# Side-chain swaps in a nanobody directed at a cupin protein

The target was a cupin type-2 domain-containing protein.

Target sequence: MDIHVSGSRPTRRAPKENFTGTVLQDPINMAPAPARLNASRVSFEPGARTAWHTHPLGQTLYVISGIGRVQAKGGPIREIRPGDVVWIPPNEKHWHGASPSNSMTHIAMQEALDGVYSTWMEHVTDEEYNGKVG

Starting nanobody, numbered sequentially along the chain: EVQLVESGGGLVQPGGSLRLSCAASGFDDNGVLDIGWVRRAPGKGEELVAYINTFFGYTDYADSVKGRFTISADISKNTAYLQMNSLRVEDTAVYYCAKAKSFGTLKFDHWGQGTLVTVSS

Modelled complex:
């Protein structure tokens, strides 16, 4: 049994290649084989968000604080709040991030398929990000 | 441009030790390293020997090298190391440093040129 003491592992600034705005990532766990779990805590400044992306085995988000946005391709933007759980099915193209005026922090959990957790695509434009909230 | 430069290979007797280095540059890891060591020997496929992700504090090893090899990192030098102890003839291979394709995955898309390790009497 291993305990990772709070503050013993670094916060990472998410790469601008796959994110718009300032996003910070903190480690939760990368499970050793044969387990496939990868989990992190992700904090978004207002207006910050992921690029469009997919997960081969889906993704679970659990919102810890703030006000967030998620959108599946072809659907409306949905607001998410602390305690909300978002299930994104395998290969569903989506994005998530903070609301325009409030930050958001969530846990992200996903499983690898053959060593791959995510497929990253194009950035979410300002027009897409500011679309109709449903 | 992404660059991975291996060093430290050479000829060593069975039971000996070598330390490989992988200096990484040309990409923004934001203060973390996500690096694997992969070896190729004649007549054998690729084998992921050791992996380190300094964001998660995660290391893993192939069963064939557990207890003999140790992967480590120096973030300030953007360098990963593979300490190879108790070397055996079957450890003879070209050793490649590899950068994970996506953060936290065991798929690699950037490779160094390799460094030859020969274990023989």
């Amino acid at each position: 049994m291993d305990i990772h003491v709070s503050g013993s592992r670094p916060t990472r600034r998410a790469p601008k290649e796959n994110f718009t705005g300032t996003v910070l990532q903190d480690p939760i766990n990368m499970a050793p084989a044969p387990a496939r779990l990868n989990a992190s805590r992700v904090s978004f400044e207002p207006g910050a968000r992921t690029a469009w992306h997919t997960h081969p085995l889906g993704q679970t988000l659990y919102v810890i604080s703030g006000i967030g946005r998620v959108q599946a391709k072809g659907g409306p933007i949905r607001e998410i709040r602390p305690g909300d759980v978002v299930w994104i099915p395998p290969n569903e193209k989506h994005w998530h991030g903070a609301s325009p005026s409030n930050s958001m922090t969530h846990i992200a959990m996903q499983e690898a398929l053959d060593g791959v957790y995510s497929t990253w695509m194009e950035h979410v434009t300002d027009e897409e990000y500011n679309g109709k909230v449903g | 441009e992404v660059q991975l430069v291996e060093s430290g290979g050479g000829l060593v007797q069975p039971g000996g030790s070598l330390r490989l280095s992988c200096a990484a540059s040309g990409f923004d890891d934001n203060g973390v390293l996500d690096i694997g060591w992969v070896r190729r020997a004649p007549g054998k496929g690729e084998e992921l020997v050791a992996y380190i992700n300094t964001f998660f504090g995660y290391t893993d090893y192939a069963d064939s090298v557990k207890g003999r090899f140790t992967i480590s990192a120096d973030i300030s030098k953007n360098t990963a190391y593979l300490q190879m102890n108790s070397l055996r003839v079957e450890d003879t291979a070209v050793y490649y440093c590899a950068k994970a394709k996506s953060f936290g995955t065991l798929k690699f898309d950037h490779w160094g040129q390799g460094t030859l390790v020969t274990v023989s009497s």

All structures and binding effects described here were predicted by computation, not measured.

## The CDR3 loop and the CDR2 flank

The first variant, T105S, altered a CDR3 threonine that rested against the target's Gly115 and Tyr117. Predicted binding was essentially unchanged, and the starting design remained the incumbent, the best design so far. Ser105 gave up that packing but hydrogen-bonded to the Gly115 backbone, which may have offset the missing methyl group.

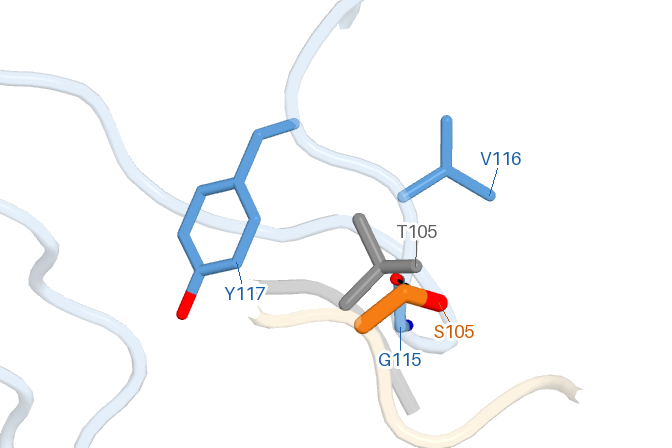
T105S beside target Gly115, Val116 and Tyr117, with the old side chain in gray, the new one in orange and target residues in blue. Dashes in these pictures mark polar contacts in a single prediction; the discussion ignores those that don't recur across predictions.

In CDR2, Y58H replaced a tyrosine that lay against the target's Met30 and Pro32. The variant was predicted to bind worse. His58 kept only the proline contact, suggesting that the smaller, more polar ring covered this nonpolar patch less well, although contacts also shifted in CDR1 and CDR3.

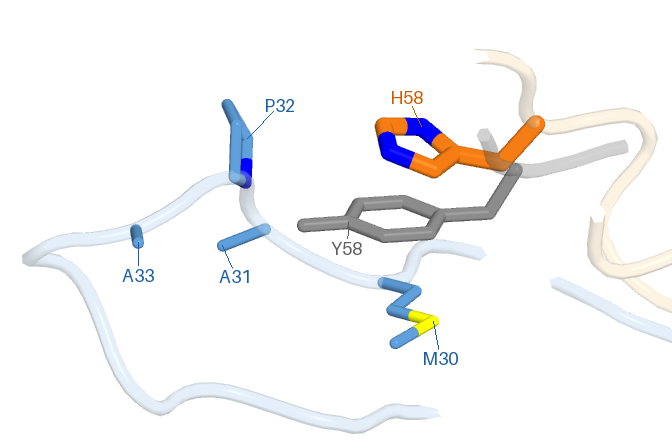
Y58H with the target segment from Met30 to Ala33.

Y58W put tryptophan in place of the same tyrosine, over target Met30 and Pro32. The calculation strongly disfavored it. No reliable binding geometry emerged, so it could only be conjectured that the bulky indole fitted the site poorly.

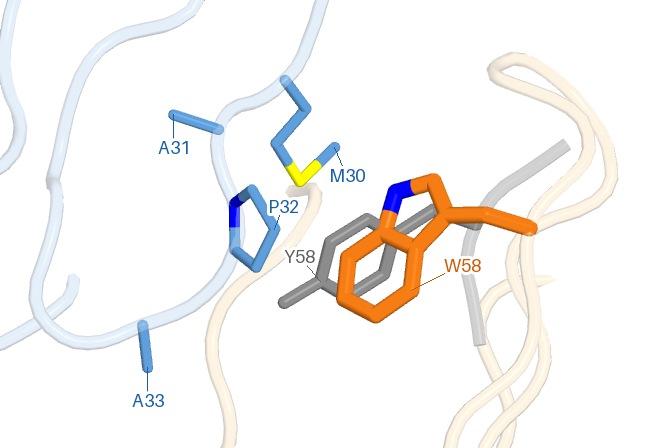
Y58W with target Met30, Ala31, Pro32 and Ala33.

L106G removed a CDR3 side chain that only grazed the target's Gly115. Predicted affinity stayed about level, and the swap was not retained. Gly106 lay lightly against target Gly115 and Val116. Elsewhere in the binder, Lys101 gained a salt bridge to target Glu17 and Val32 reached target Arg12, while Tyr51, Phe103 and Thr105 lost packing. These gains and losses may have cancelled.

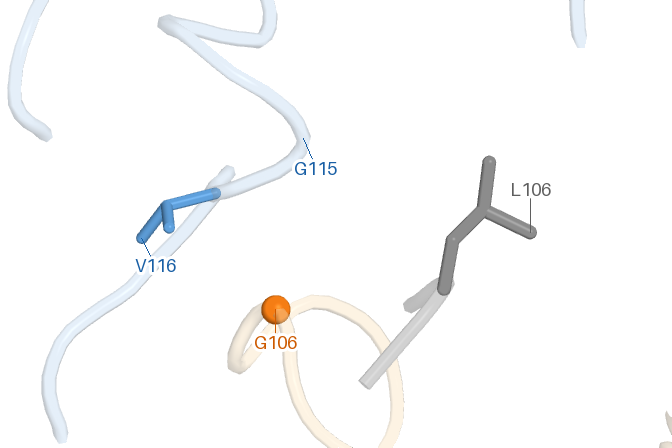
L106G near target Gly115 and Val116, with the old binder superimposed on the new pose.

## Backbone contacts of CDR1 and CDR3

The binder's Asn30, in CDR1, leaned on the target's Arg13 and hydrogen-bonded to its backbone. Exchanging it for tyrosine, N30Y, was predicted to impair binding. Tyr30 still touched Arg13, and binder Val32 met target Arg12, but the hydrogen bond was gone. A large ring was apparently a poor substitute for a close polar contact with the main chain.

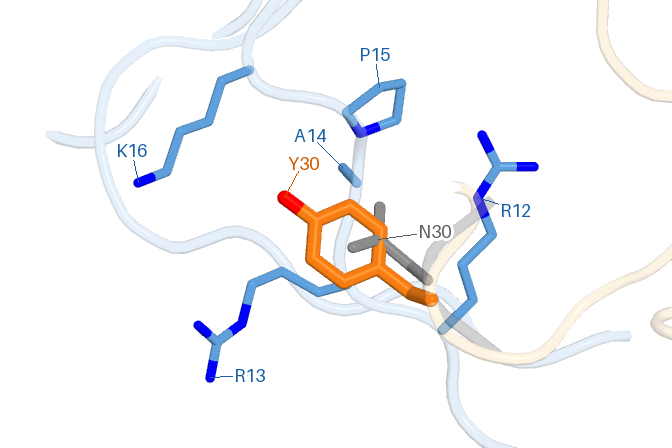
N30Y alongside the target stretch from Arg12 to Lys16.

K107E reversed the charge of a CDR3 lysine that hydrogen-bonded to the backbone of target Asp114 and contacted Gly115. This swap was expected to reduce affinity. Glu107 touched target Val116 instead and made no such bond, and its carboxylate may also have been repelled by Asp114.

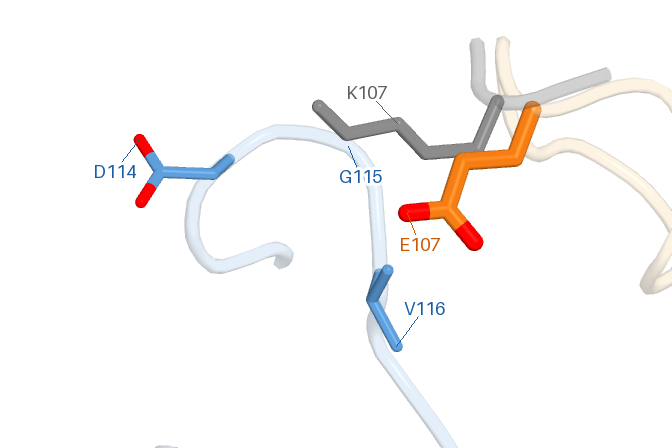
K107E with target Asp114, Gly115 and Val116.

N30G deleted the side chain of binder Asn30, which engaged the target's Arg13. Predicted binding was improved, and this variant became the incumbent. Gly30 formed a hydrogen bond with Arg13 directly between the two backbones. Nearby, binder Asp28 gained a salt bridge to Arg13, the backbone of binder Asp29 bonded to target Arg12, and binder Val32 met target Pro10, although Thr105 in CDR3 lost its packing on target Gly115 and Tyr117. Glycine's small size and conformational freedom probably let CDR1 settle more closely against the target.

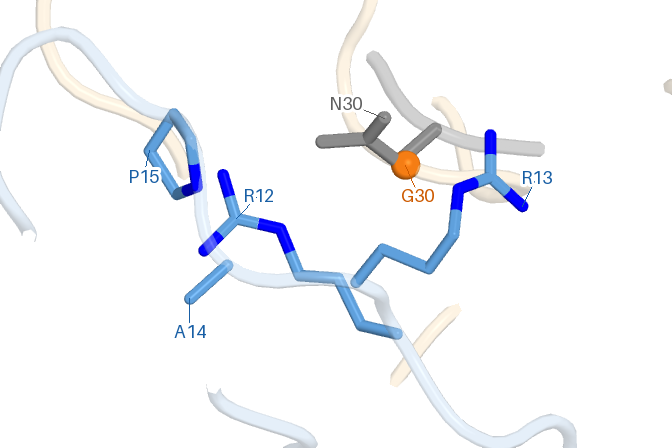
N30G alongside the target stretch from Arg12 to Pro15.

## CDR2 and the target strands

On the incumbent carrying N30G, N53L replaced a CDR2 asparagine in marginal contact with the target's Met30. The calculation disfavored the swap. Leu53 did pack against the methionine, and the binder's Tyr58 and Lys107 gained hydrogen bonds, but Tyr58 left target Pro32 and binder Val32 left target Pro10. These mixed changes did not clearly explain the result.

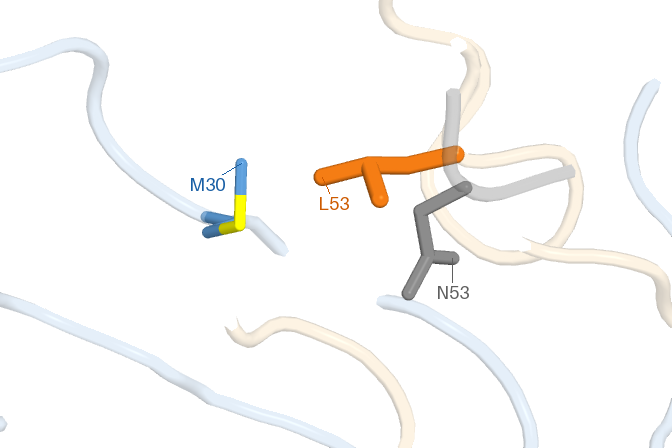
N53L next to target Met30.

F56Y added a hydroxyl to a CDR2 phenylalanine that sat among the target's Pro27, Asn29, Met30 and Asn38 and bonded through its own backbone to Arg9. The swap was expected to enhance affinity, and it joined N30G in the incumbent. Tyr56 preserved those contacts, also touched target Ile28, and hydrogen-bonded to Asn38 and the backbone of target Ala39. The hydroxyl seemed to find polar partners without costing the ring its packing.

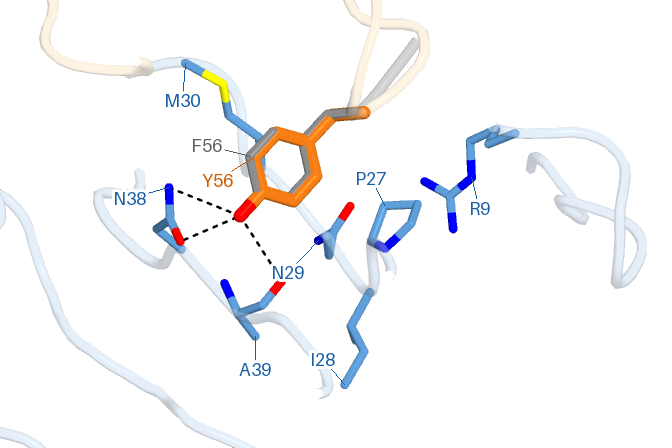
F56Y among target Arg9, Pro27 to Met30, Asn38 and Ala39.

## The target loop around Arg12

In CDR3, Phe103 lay against the target's Arg12, and F103L made this residue aliphatic. Relative to the new incumbent, predicted binding was reduced. Leu103 still touched the arginine, but the binder's Val32 and Asn53 lost their packing on target Pro10 and Met30, respectively, and Tyr56 lost its bond to target Asn38. An aromatic face can attract a guanidinium group in a way that leucine cannot, which may have steadied the wider interface.

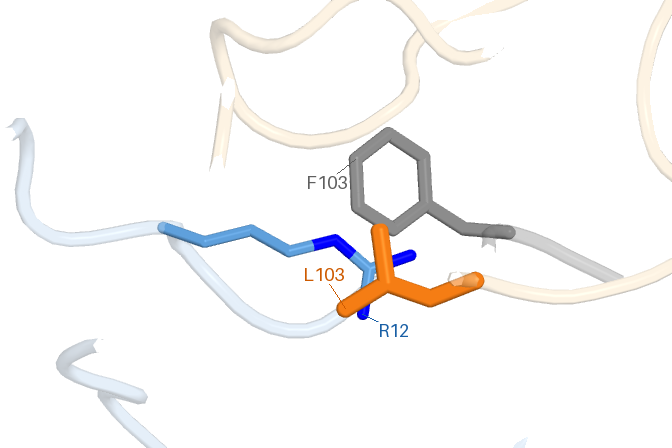
F103L next to target Arg12.

K101N shortened and neutralized a CDR3 lysine that merely brushed the target's Glu17. The variant was predicted to bind far worse. Asn101 found no lasting partner, and the interface rearranged: binder Gly104 paired with the backbone of target Tyr117 and Ser118, and binder Phe103 reached target Pro15, while CDR1 lost its backbone hydrogen bonds and its contact with target Pro10. The lysine may have helped position the loops, perhaps through attraction to Glu17, but its slight contact alone did not explain so large an effect.

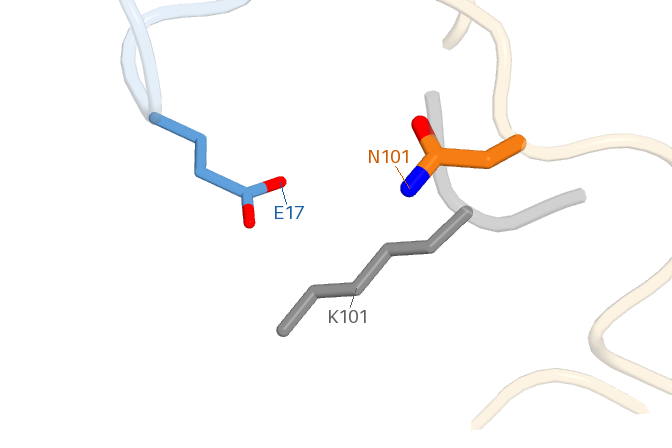
K101N next to target Glu17.

D29I placed a branched, nonpolar residue in CDR1, where the backbone of Asp29 had hydrogen-bonded to the target's Arg12. It was predicted to impair binding severely. The complex could not be modelled with confidence, leaving the new contacts unknown. Aspartate may have supported the shape of the loop or complemented the target's nearby arginines.

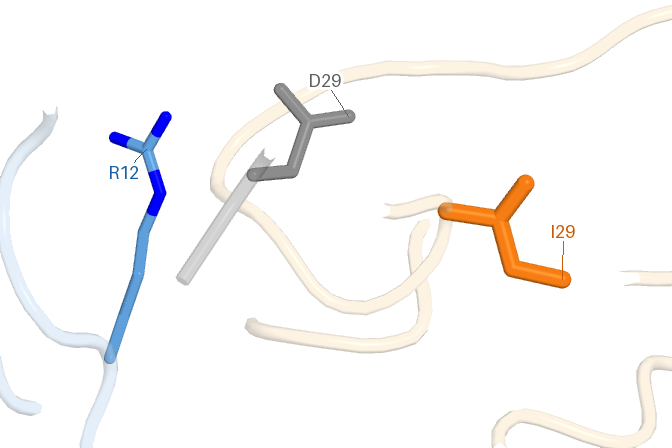
D29I near target Arg12, with the variant superimposed on the earlier design's pose.

G30T introduced a side chain at the binder glycine whose backbone paired with that of target Arg13. Predicted affinity fell. Thr30 made no persistent contact, binder Asp29 lost its bond to target Arg12, and binder Asn53 came away from target Met30. Taken with asparagine and tyrosine, threonine suggested that a side chain here hindered the close approach of the two backbones.

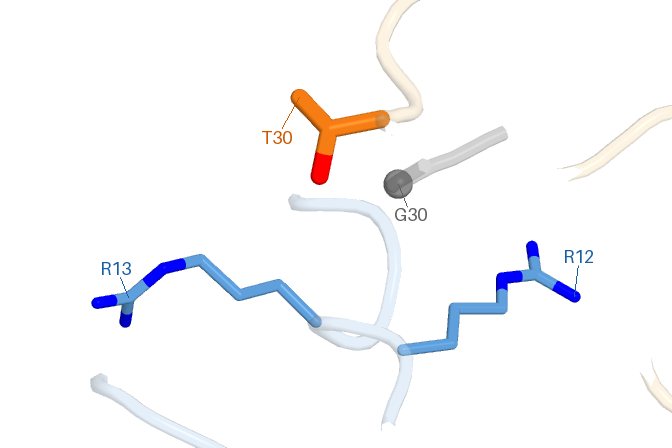
G30T with target Arg12 and Arg13.

## The Val116 loop and the Asp26 strand

In the incumbent, which still carried N30G and F56Y, Lys107 now rested on the target's Val116. K107R, which preserved the positive charge, left predicted binding about the same and was not adopted. Arg107 contacted both Val116 and target Asp114. Set beside the glutamate variant, this suggested that charge mattered more here than the exact shape of the side chain.

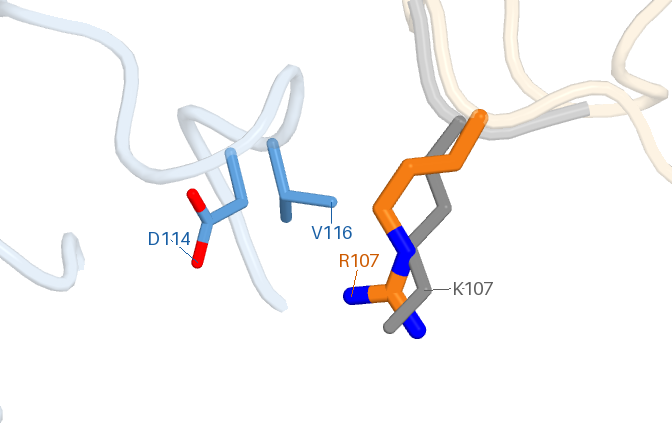
K107R with target Asp114 and Val116.

F55Y added a hydroxyl to the CDR2 phenylalanine lodged among the target's Arg12, Gln25, Asp26, Pro27 and Ser40. This variant was disfavored by the calculation. Tyr55 hydrogen-bonded to Ser40 and the Asp26 backbone, but its neighbor Tyr56 lost the bond to target Ala39, and binder Asn53 no longer packed against target Met30. Accommodating the hydroxyl may have displaced CDR2, and the new bonds may not have repaid the cost of removing that group from water.

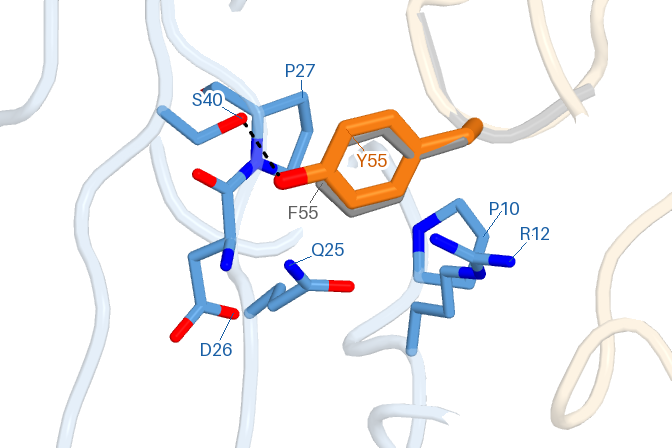
F55Y among target Pro10, Arg12, Gln25 to Pro27 and Ser40.

G104W installed tryptophan at a CDR3 glycine that had only glancing contact with the target's Met30 and Tyr117. The swap was expected to reduce affinity sharply. No trustworthy pose was obtained, so the cause remained uncertain: the indole may have lacked room, or the loop may have needed glycine's flexibility.

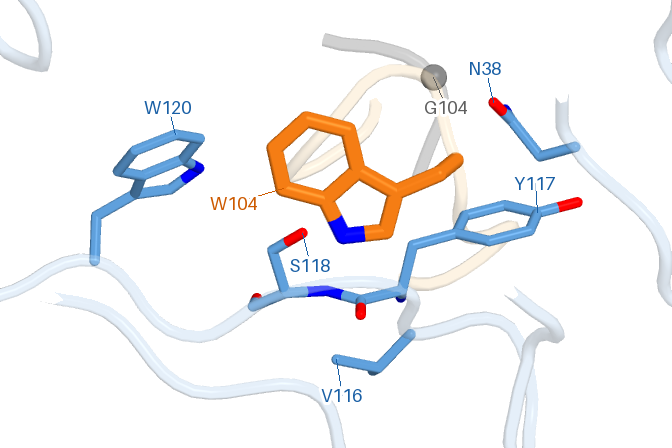
G104W near target Asn38, Val116 to Ser118 and Trp120, with the variant superimposed on the earlier design's pose.

## The interface as a whole

The best design overall combined N30G and F56Y. It was predicted to bind better than the starting nanobody, and its interface was modelled with confidence.

Final sequence: EVQLVESGGGLVQPGGSLRLSCAASGFDDGGVLDIGWVRRAPGKGEELVAYINTFYGYTDYADSVKGRFTISADISKNTAYLQMNSLRVEDTAVYYCAKAKSFGTLKFDHWGQGTLVTVSS

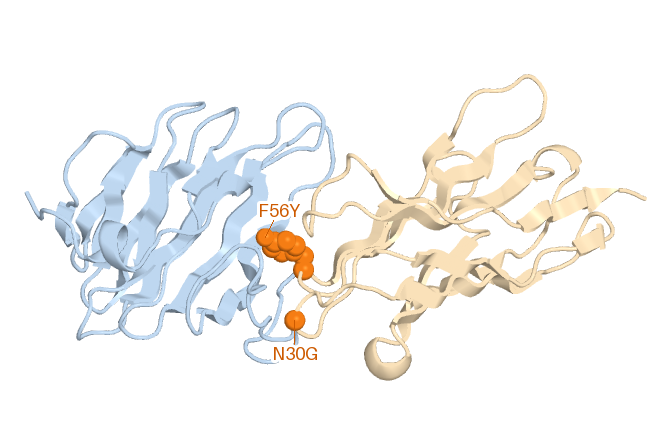
The final complex, with the target in pale blue, the binder in pale orange and the side chains that differ from the start as orange spheres.

The predictions favored a binder with aromatic CDR2 residues spread across the target's strands. Position 55 was better served by phenylalanine near target Asp26 and Pro27, position 56 by a tyrosine able to bond with target Asn38 and Ala39, and position 58 by a tyrosine covering target Met30 and Pro32. Against the target's Arg12 and Arg13, they favored backbone hydrogen bonds from the binder's Asp29 and Gly30, supported by the ring of Phe103. Elsewhere they preferred the binder's Asn53, Lys101 and Gly104 to the alternatives tried, along with a positive charge at position 107, while positions 105 and 106 tolerated smaller residues.

The calculations argued most strongly against tryptophan at binder positions 58 and 104, isoleucine at 29 and asparagine at 101. They also disfavored the side chains tried at 30, leucine at 53 or 103, tyrosine at 55, histidine at 58 and glutamate at 107. An added hydroxyl was favored where it found hydrogen-bond partners and left the surrounding contacts intact.